# Substitutions in a nanobody directed at RibT

The nanobody covers a surface of RibT from Fructilactobacillus florum where a largely nonpolar helical face lies beside loops bearing polar and acidic side chains. All structures and binding outcomes described here are computed predictions, not measurements.

Target sequence: MLYKYQDDNKRIAMGILSLAKVRDRADYLEQELHWYNDSKQRNLYLWRDQFNNWAGVIGTESFSSCLVVRRITLTPDVNTVFNIFNVLDDLKQLYPDIPLQGTLATQNYLNTWEQNNERKNA

Starting nanobody: DVQLQASGGGSVQAGGSLRLSCVASQNISSFEAIGWYRQVPGSQRERVALIFKGFIFYAGSVEGRFTISRDNAKNSIYLQMNNLKPEDSAVYYCRAISTTSYWGQGTQVTVSS

Residues are numbered sequentially along each chain, without an antibody numbering scheme. Substitutions are always in the nanobody, and each design is compared with the current lead, initially the starting sequence.

## Design 1

Tyr58 to Thr shortens a CDR2 residue that grazes the target's Asn53. The substitution is predicted to impair binding and is dropped. No reliable pose emerges, and so marginal a contact does not explain the loss.

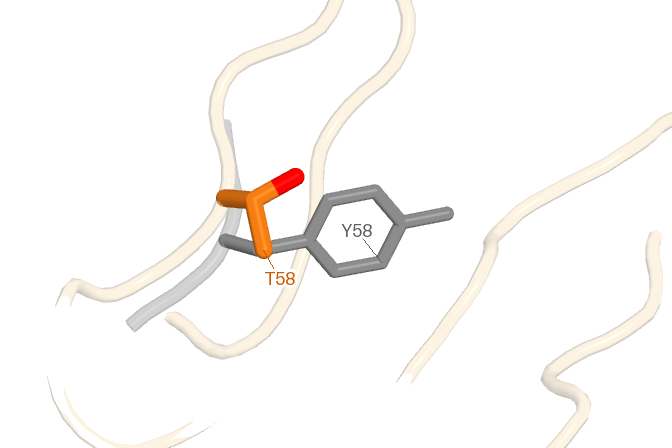
Tyr58 to Thr, with no target residue near enough to draw; close-ups show old side chains in gray, new ones in orange and target residues in blue. Here and below, any dashes link polar atoms that lie close in one sampled model; a bond that most other predictions lack is treated as absent in the text.

## Design 2

Glu32 to Thr replaces a CDR1 residue lying against the target's Leu19 and Pro76. This design scores above the starting sequence and becomes the current lead. Thr32 keeps the Pro76 contact, and removing a charge from beside nonpolar side chains may lower the cost of burying them.

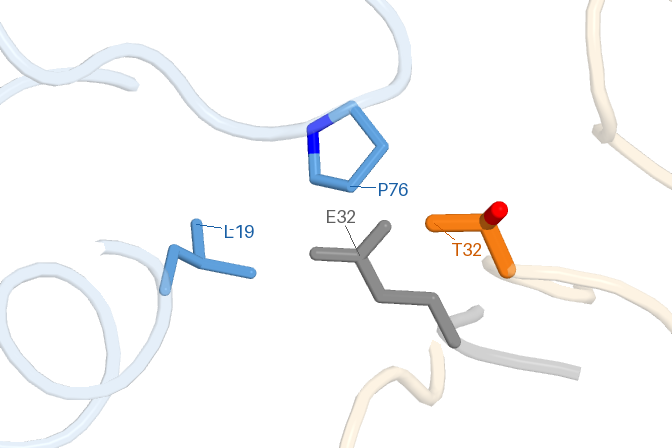
Glu32 to Thr, with target Leu19 and Pro76.

## Design 3

Ile34 to Leu, Phe52 to Leu and Phe55 to Tyr are made together. Ile34 has no persistent target contact, Phe52 meets the target's Gly15, Leu19 and Thr75, and Phe55 covers Met14 and Gly15.

The combination is predicted to be advantageous and becomes the current lead. Leu34 stays out of contact, Leu52 meets target Leu19 and Pro76, and Tyr55 retains its predecessor's partners. Nanobody Thr32 and Ala33 loosen from Pro76, as does Leu50 from target Asp77. Leucine may fit better between helix and loop, but no substitution can be credited individually.

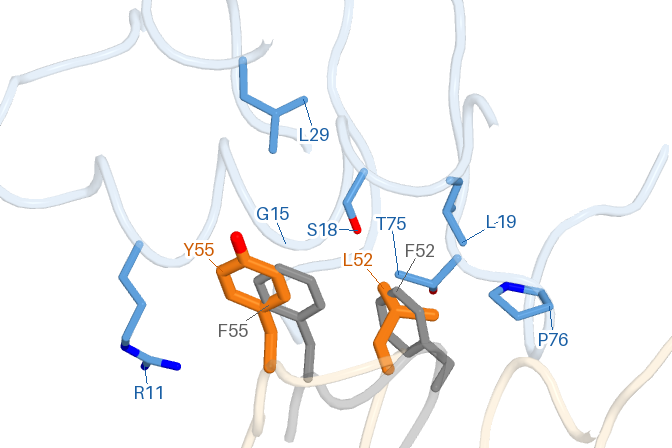
Phe52 to Leu and Phe55 to Tyr, with target Gly15, Ser18, Leu19, Thr75 and Pro76.

## Design 4

Tyr55 to Val and Phe57 to Trp alter CDR2 rings that rest on the target helix, the first on Met14 and Gly15, the second on Ile12, Gly15 and Ile16. The pair scores far below the current lead and is discarded. The complex cannot be modelled with confidence; valine may cover too little of the helix, or tryptophan may crowd it.

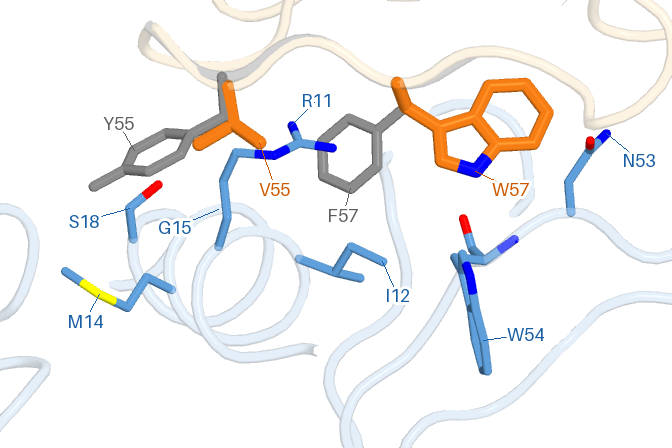
Tyr55 to Val and Phe57 to Trp, with target Ile12, Met14, Gly15 and Trp54.

## Design 5

Leu50 to Ile changes a CDR2 residue in faint contact with the target's Thr75 and Asp77. It is predicted to be severely damaging, so leucine stays. No dependable pose is found. The contacts offer little explanation, though branching nearer the backbone could disturb neighbouring nanobody side chains.

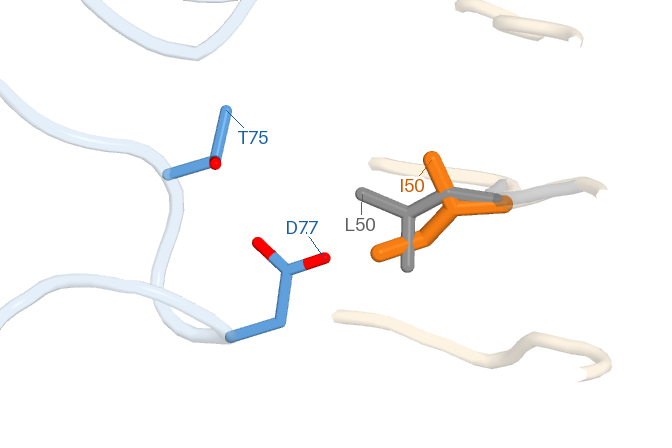
Leu50 to Ile, with target Thr75 and Asp77.

## Design 6

Thr32 to Met is paired with Ile97 to Arg in CDR3. Thr32 now only brushes the target's Leu19 and Pro76, while Ile97 sits against Pro76 and Asp77. Predicted binding falls sharply, and neither is kept. The pose is uncertain. Arginine might pair with Asp77 but could sacrifice nonpolar contact with Pro76; the longer methionine may also be responsible.

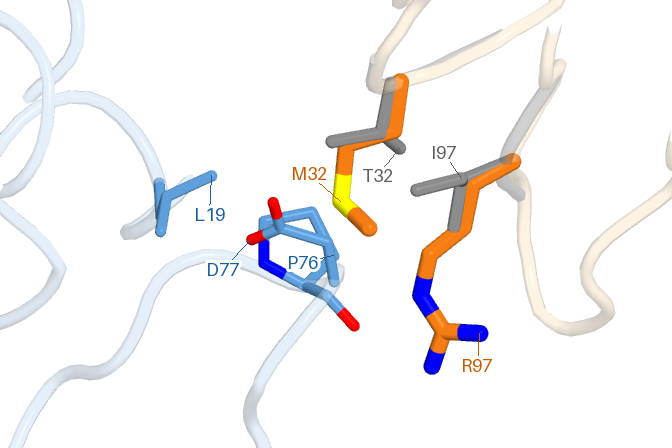
Thr32 to Met and Ile97 to Arg, with target Leu19, Pro76 and Asp77.

## Design 7

Lys53 to Gly removes a CDR2 side chain that lies along the target's Ser18 and hydrogen-bonds to its backbone. The design scores far below the current lead, which is retained. No convincing pose remains, plausibly because glycine loses the side-chain interactions and makes the loop more flexible.

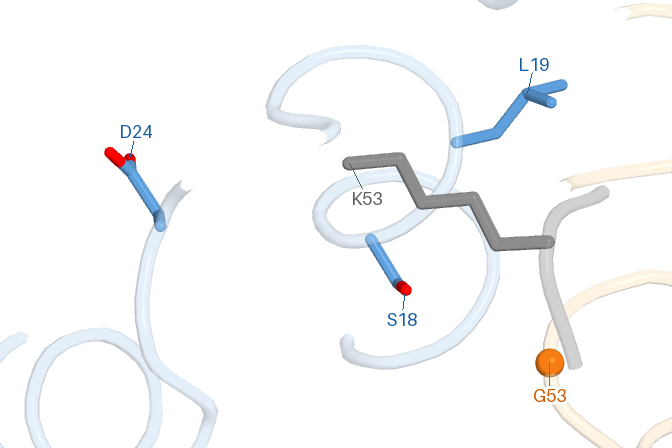
Lys53 to Gly, with target Ser18, Leu19 and Asp24.

## Design 8

Ala33 to Pro affects a CDR1 residue just within reach of the target's Pro76. Binding is predicted to be greatly impaired, and alanine is kept. The nanobody has no well-defined placement. Proline restricts the backbone and removes its amide hydrogen, which may distort this segment.

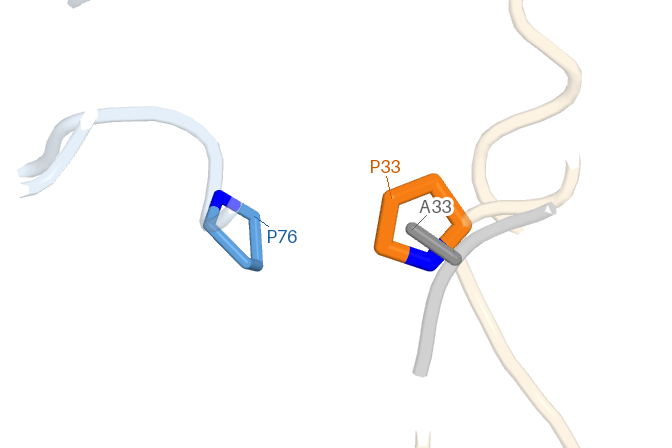
Ala33 to Pro, with target Pro76.

## Design 9

Ile56 to Thr adds polarity at a CDR2 position with no lasting target contact. The substitution is predicted to be tolerated, scoring about level with the current lead, and is not adopted. Thr56 also stays clear of the target, which probably explains the indifference. Nanobody Lys53 gains a salt bridge to target Asp24 without evident benefit.

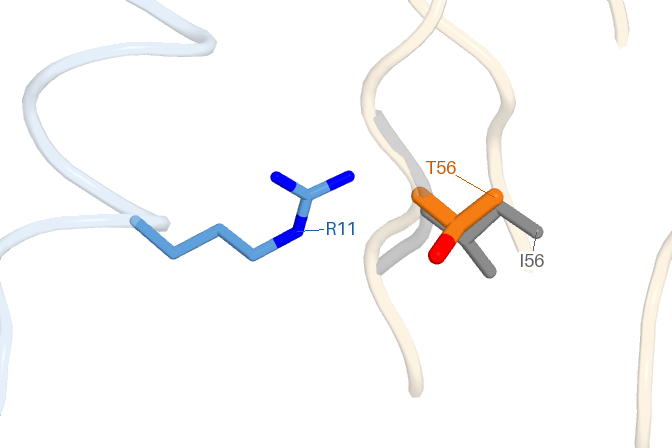
Ile56 to Thr, with target Arg11.

## Design 10

Leu52 to Thr alters the CDR2 residue nestled against the target's Leu19 and Pro76. It scores far below the current lead and is set aside. No pose is trustworthy. Shorter and more polar, threonine probably cannot fill a nonpolar site that accommodates leucine or phenylalanine.

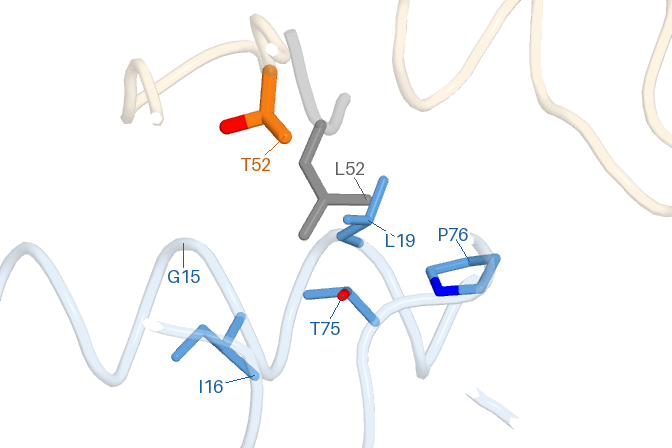
Leu52 to Thr, with target Gly15, Ile16, Leu19, Thr75 and Pro76.

## Design 11

Leu52 to Ile accompanies Ile97 to Ala. Both original residues touch the target's Pro76, with Leu52 also reaching Leu19 and Ile97 reaching Asp77. The pair is predicted to be highly damaging and is not carried forward. The binding mode is unresolved. Isoleucine, branched like threonine, may fit position 52 poorly, or alanine may leave Pro76 uncovered.

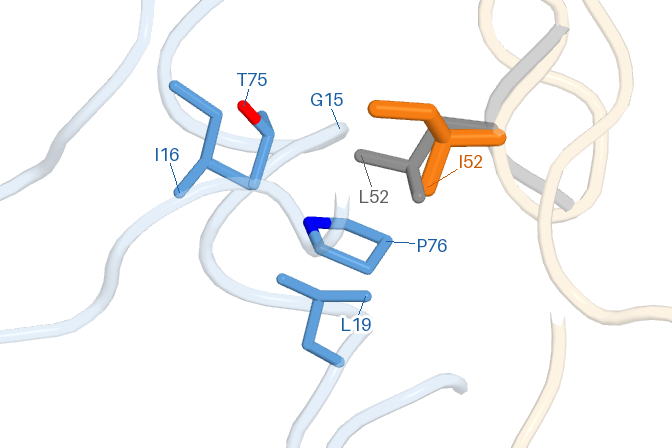
Leu52 to Ile, with target Gly15, Ile16, Leu19, Thr75 and Pro76.

## Design 12

Tyr55 to Ile replaces the ring over the target's Met14 and Gly15. This is predicted to impair binding, so tyrosine remains. Ile55 reaches Gly15 but not Met14. Nanobody Lys53 no longer lies against target Ser18, nor Phe57 against Ile12, although Leu52 gains Thr75. Glycine leaves a flat patch on the helix, which a ring probably covers better than a branched chain.

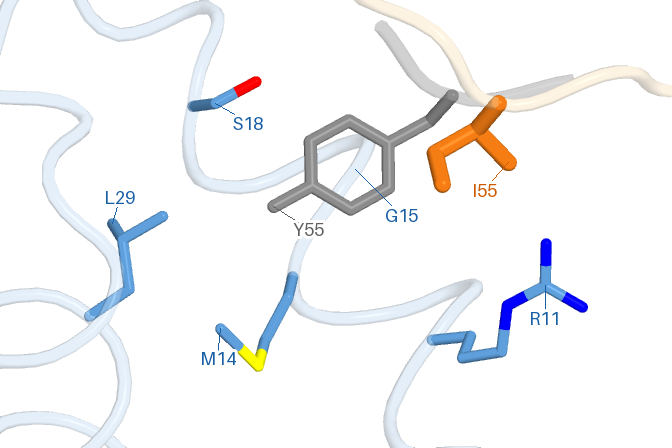
Tyr55 to Ile, with target Arg11, Met14, Gly15 and Ser18.

## Design 13

Lys53 to His and Arg95 to Tyr replace basic residues. Lys53 touches and hydrogen-bonds to the target's Ser18, and Arg95 in CDR3 abuts Asp77. The design scores far below the current lead and is dropped. Its placement is unreliable. Histidine lacks lysine's reach and tyrosine removes positive charge beside an aspartate, so either could account for the result.

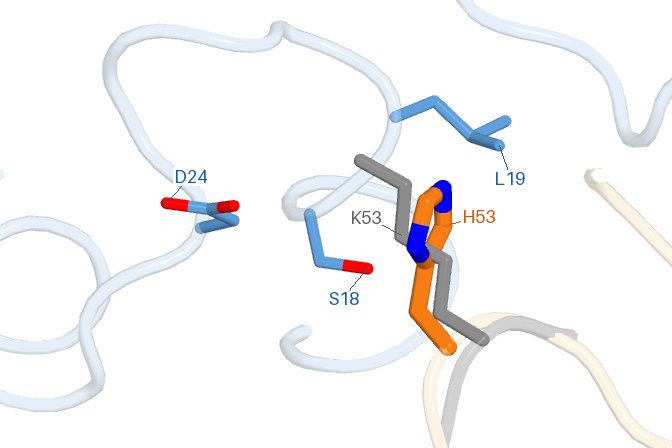
Lys53 to His, with target Ser18, Leu19 and Asp24.

## Design 14

Leu50 to Lys and Tyr55 to Asp introduce charges. Leu50 skims the target's Thr75 and Asp77, while Tyr55 covers Met14 and Gly15. A large loss of binding is predicted, and the current lead stands. No credible pose results. Aspartate seems ill suited to the nonpolar helix face, but position 50 has also proved sensitive on its own.

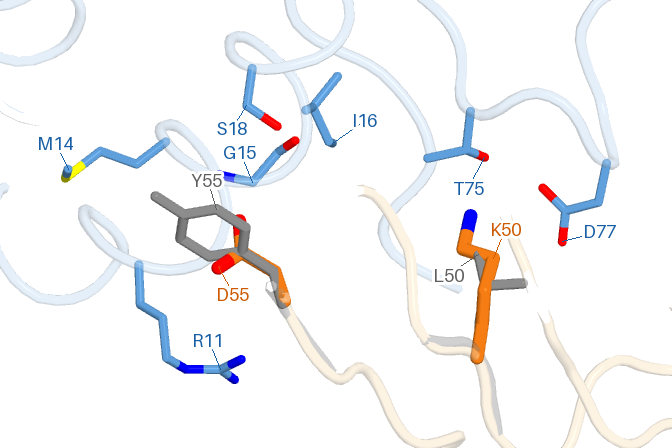
Leu50 to Lys and Tyr55 to Asp, with target Met14, Gly15, Thr75 and Asp77.

## Design 15

Gly54 to Gln and Phe57 to Leu both fall in CDR2. Gly54 has no consistent target contact, whereas Phe57 spans the target's Ile12, Gly15 and Ile16.

Together they are predicted to improve binding, and this design becomes the current lead. Gln54 lightly contacts target Arg11, and Leu57 keeps Ile12. Nanobody Leu52 loses close contact with target Pro76, as does Lys53 with Ser18. The contacts do not readily explain the gain. A smaller residue 57 may let the loop settle, but the contribution of Gln54 cannot be separated.

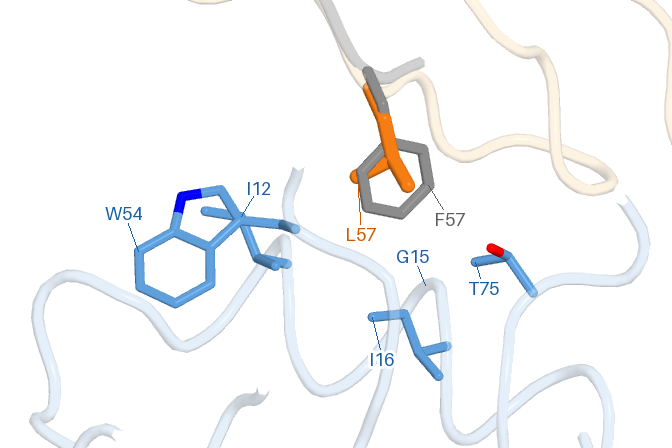
Phe57 to Leu, with target Ile12, Gly15, Ile16, Trp54 and Thr75.

## Design 16

Leu50 to Ile, Leu57 to Val and Ile97 to Val are combined. Leu50 lies at the fringe of the target's Thr75 and Asp77, Leu57 meets Ile12, and Ile97 meets Pro76 and Asp77.

The design scores far below the current lead and is not retained. Ile50 presses against target Asp77, Val57 keeps Ile12, Val97 keeps only Pro76, and nanobody Leu52 gains Thr75. Ile50, predicted to be severely damaging alone in Design 5, is a likely contributor, although the shorter valines may also matter.

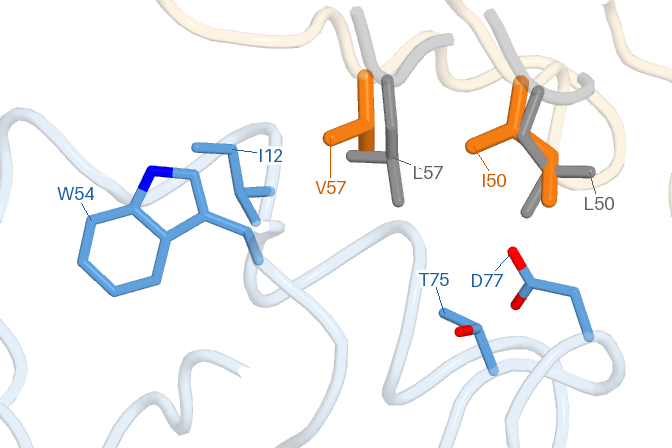
Leu50 to Ile and Leu57 to Val, with target Ile12, Trp54, Thr75 and Asp77.

## Overall result and interface preferences

Design 15 is the best overall, carrying Thr32, Leu34, Leu52, Gln54, Tyr55 and Leu57. It scores far above the starting nanobody, and its interface is predicted with moderate confidence.

Final nanobody: DVQLQASGGGSVQAGGSLRLSCVASQNISSFTALGWYRQVPGSQRERVALILKQYILYAGSVEGRFTISRDNAKNSIYLQMNNLKPEDSAVYYCRAISTTSYWGQGTQVTVSS

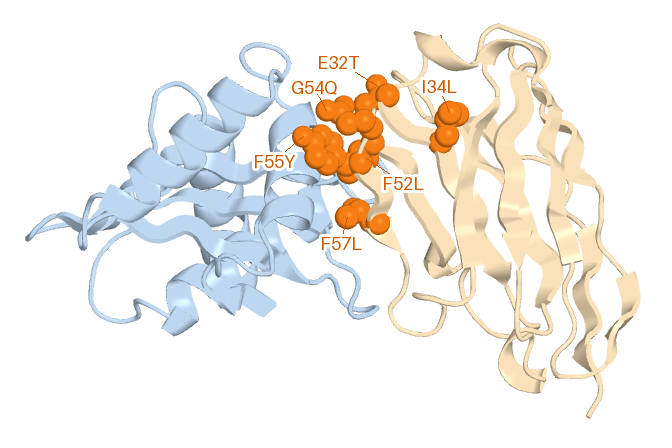
The final complex, with the target in pale blue, the nanobody in pale orange and side chains that differ from the start as orange spheres.

Along the target helix, the predictions favor nonpolar coverage from CDR2: leucine at 52 against Ile16 and Leu19, an aromatic ring at 55 over Met14, Gly15 and Ser18, and leucine at 57 against Ile12. Lysine is favored at 53, where it hydrogen-bonds to the target's Ser18 backbone and pairs with Asp24.

Around the target's Pro76, they favor nanobody Ala33 and Ile97, with threonine preferred to glutamate at 32. Target Asp77 is met by nanobody Tyr37, Arg47 and Arg95, suggesting a need for hydrogen-bond donors and positive charge. Arg47 also hydrogen-bonds to target Thr75 and the Trp54 backbone, though neither it nor Tyr37 is varied here.

The single substitutions to avoid, according to the predictions, are proline at 33, isoleucine at 50 or 55, threonine at 52 or 58, and glycine at 53. Even peripheral residues such as Leu50 and Tyr58 appear worth preserving.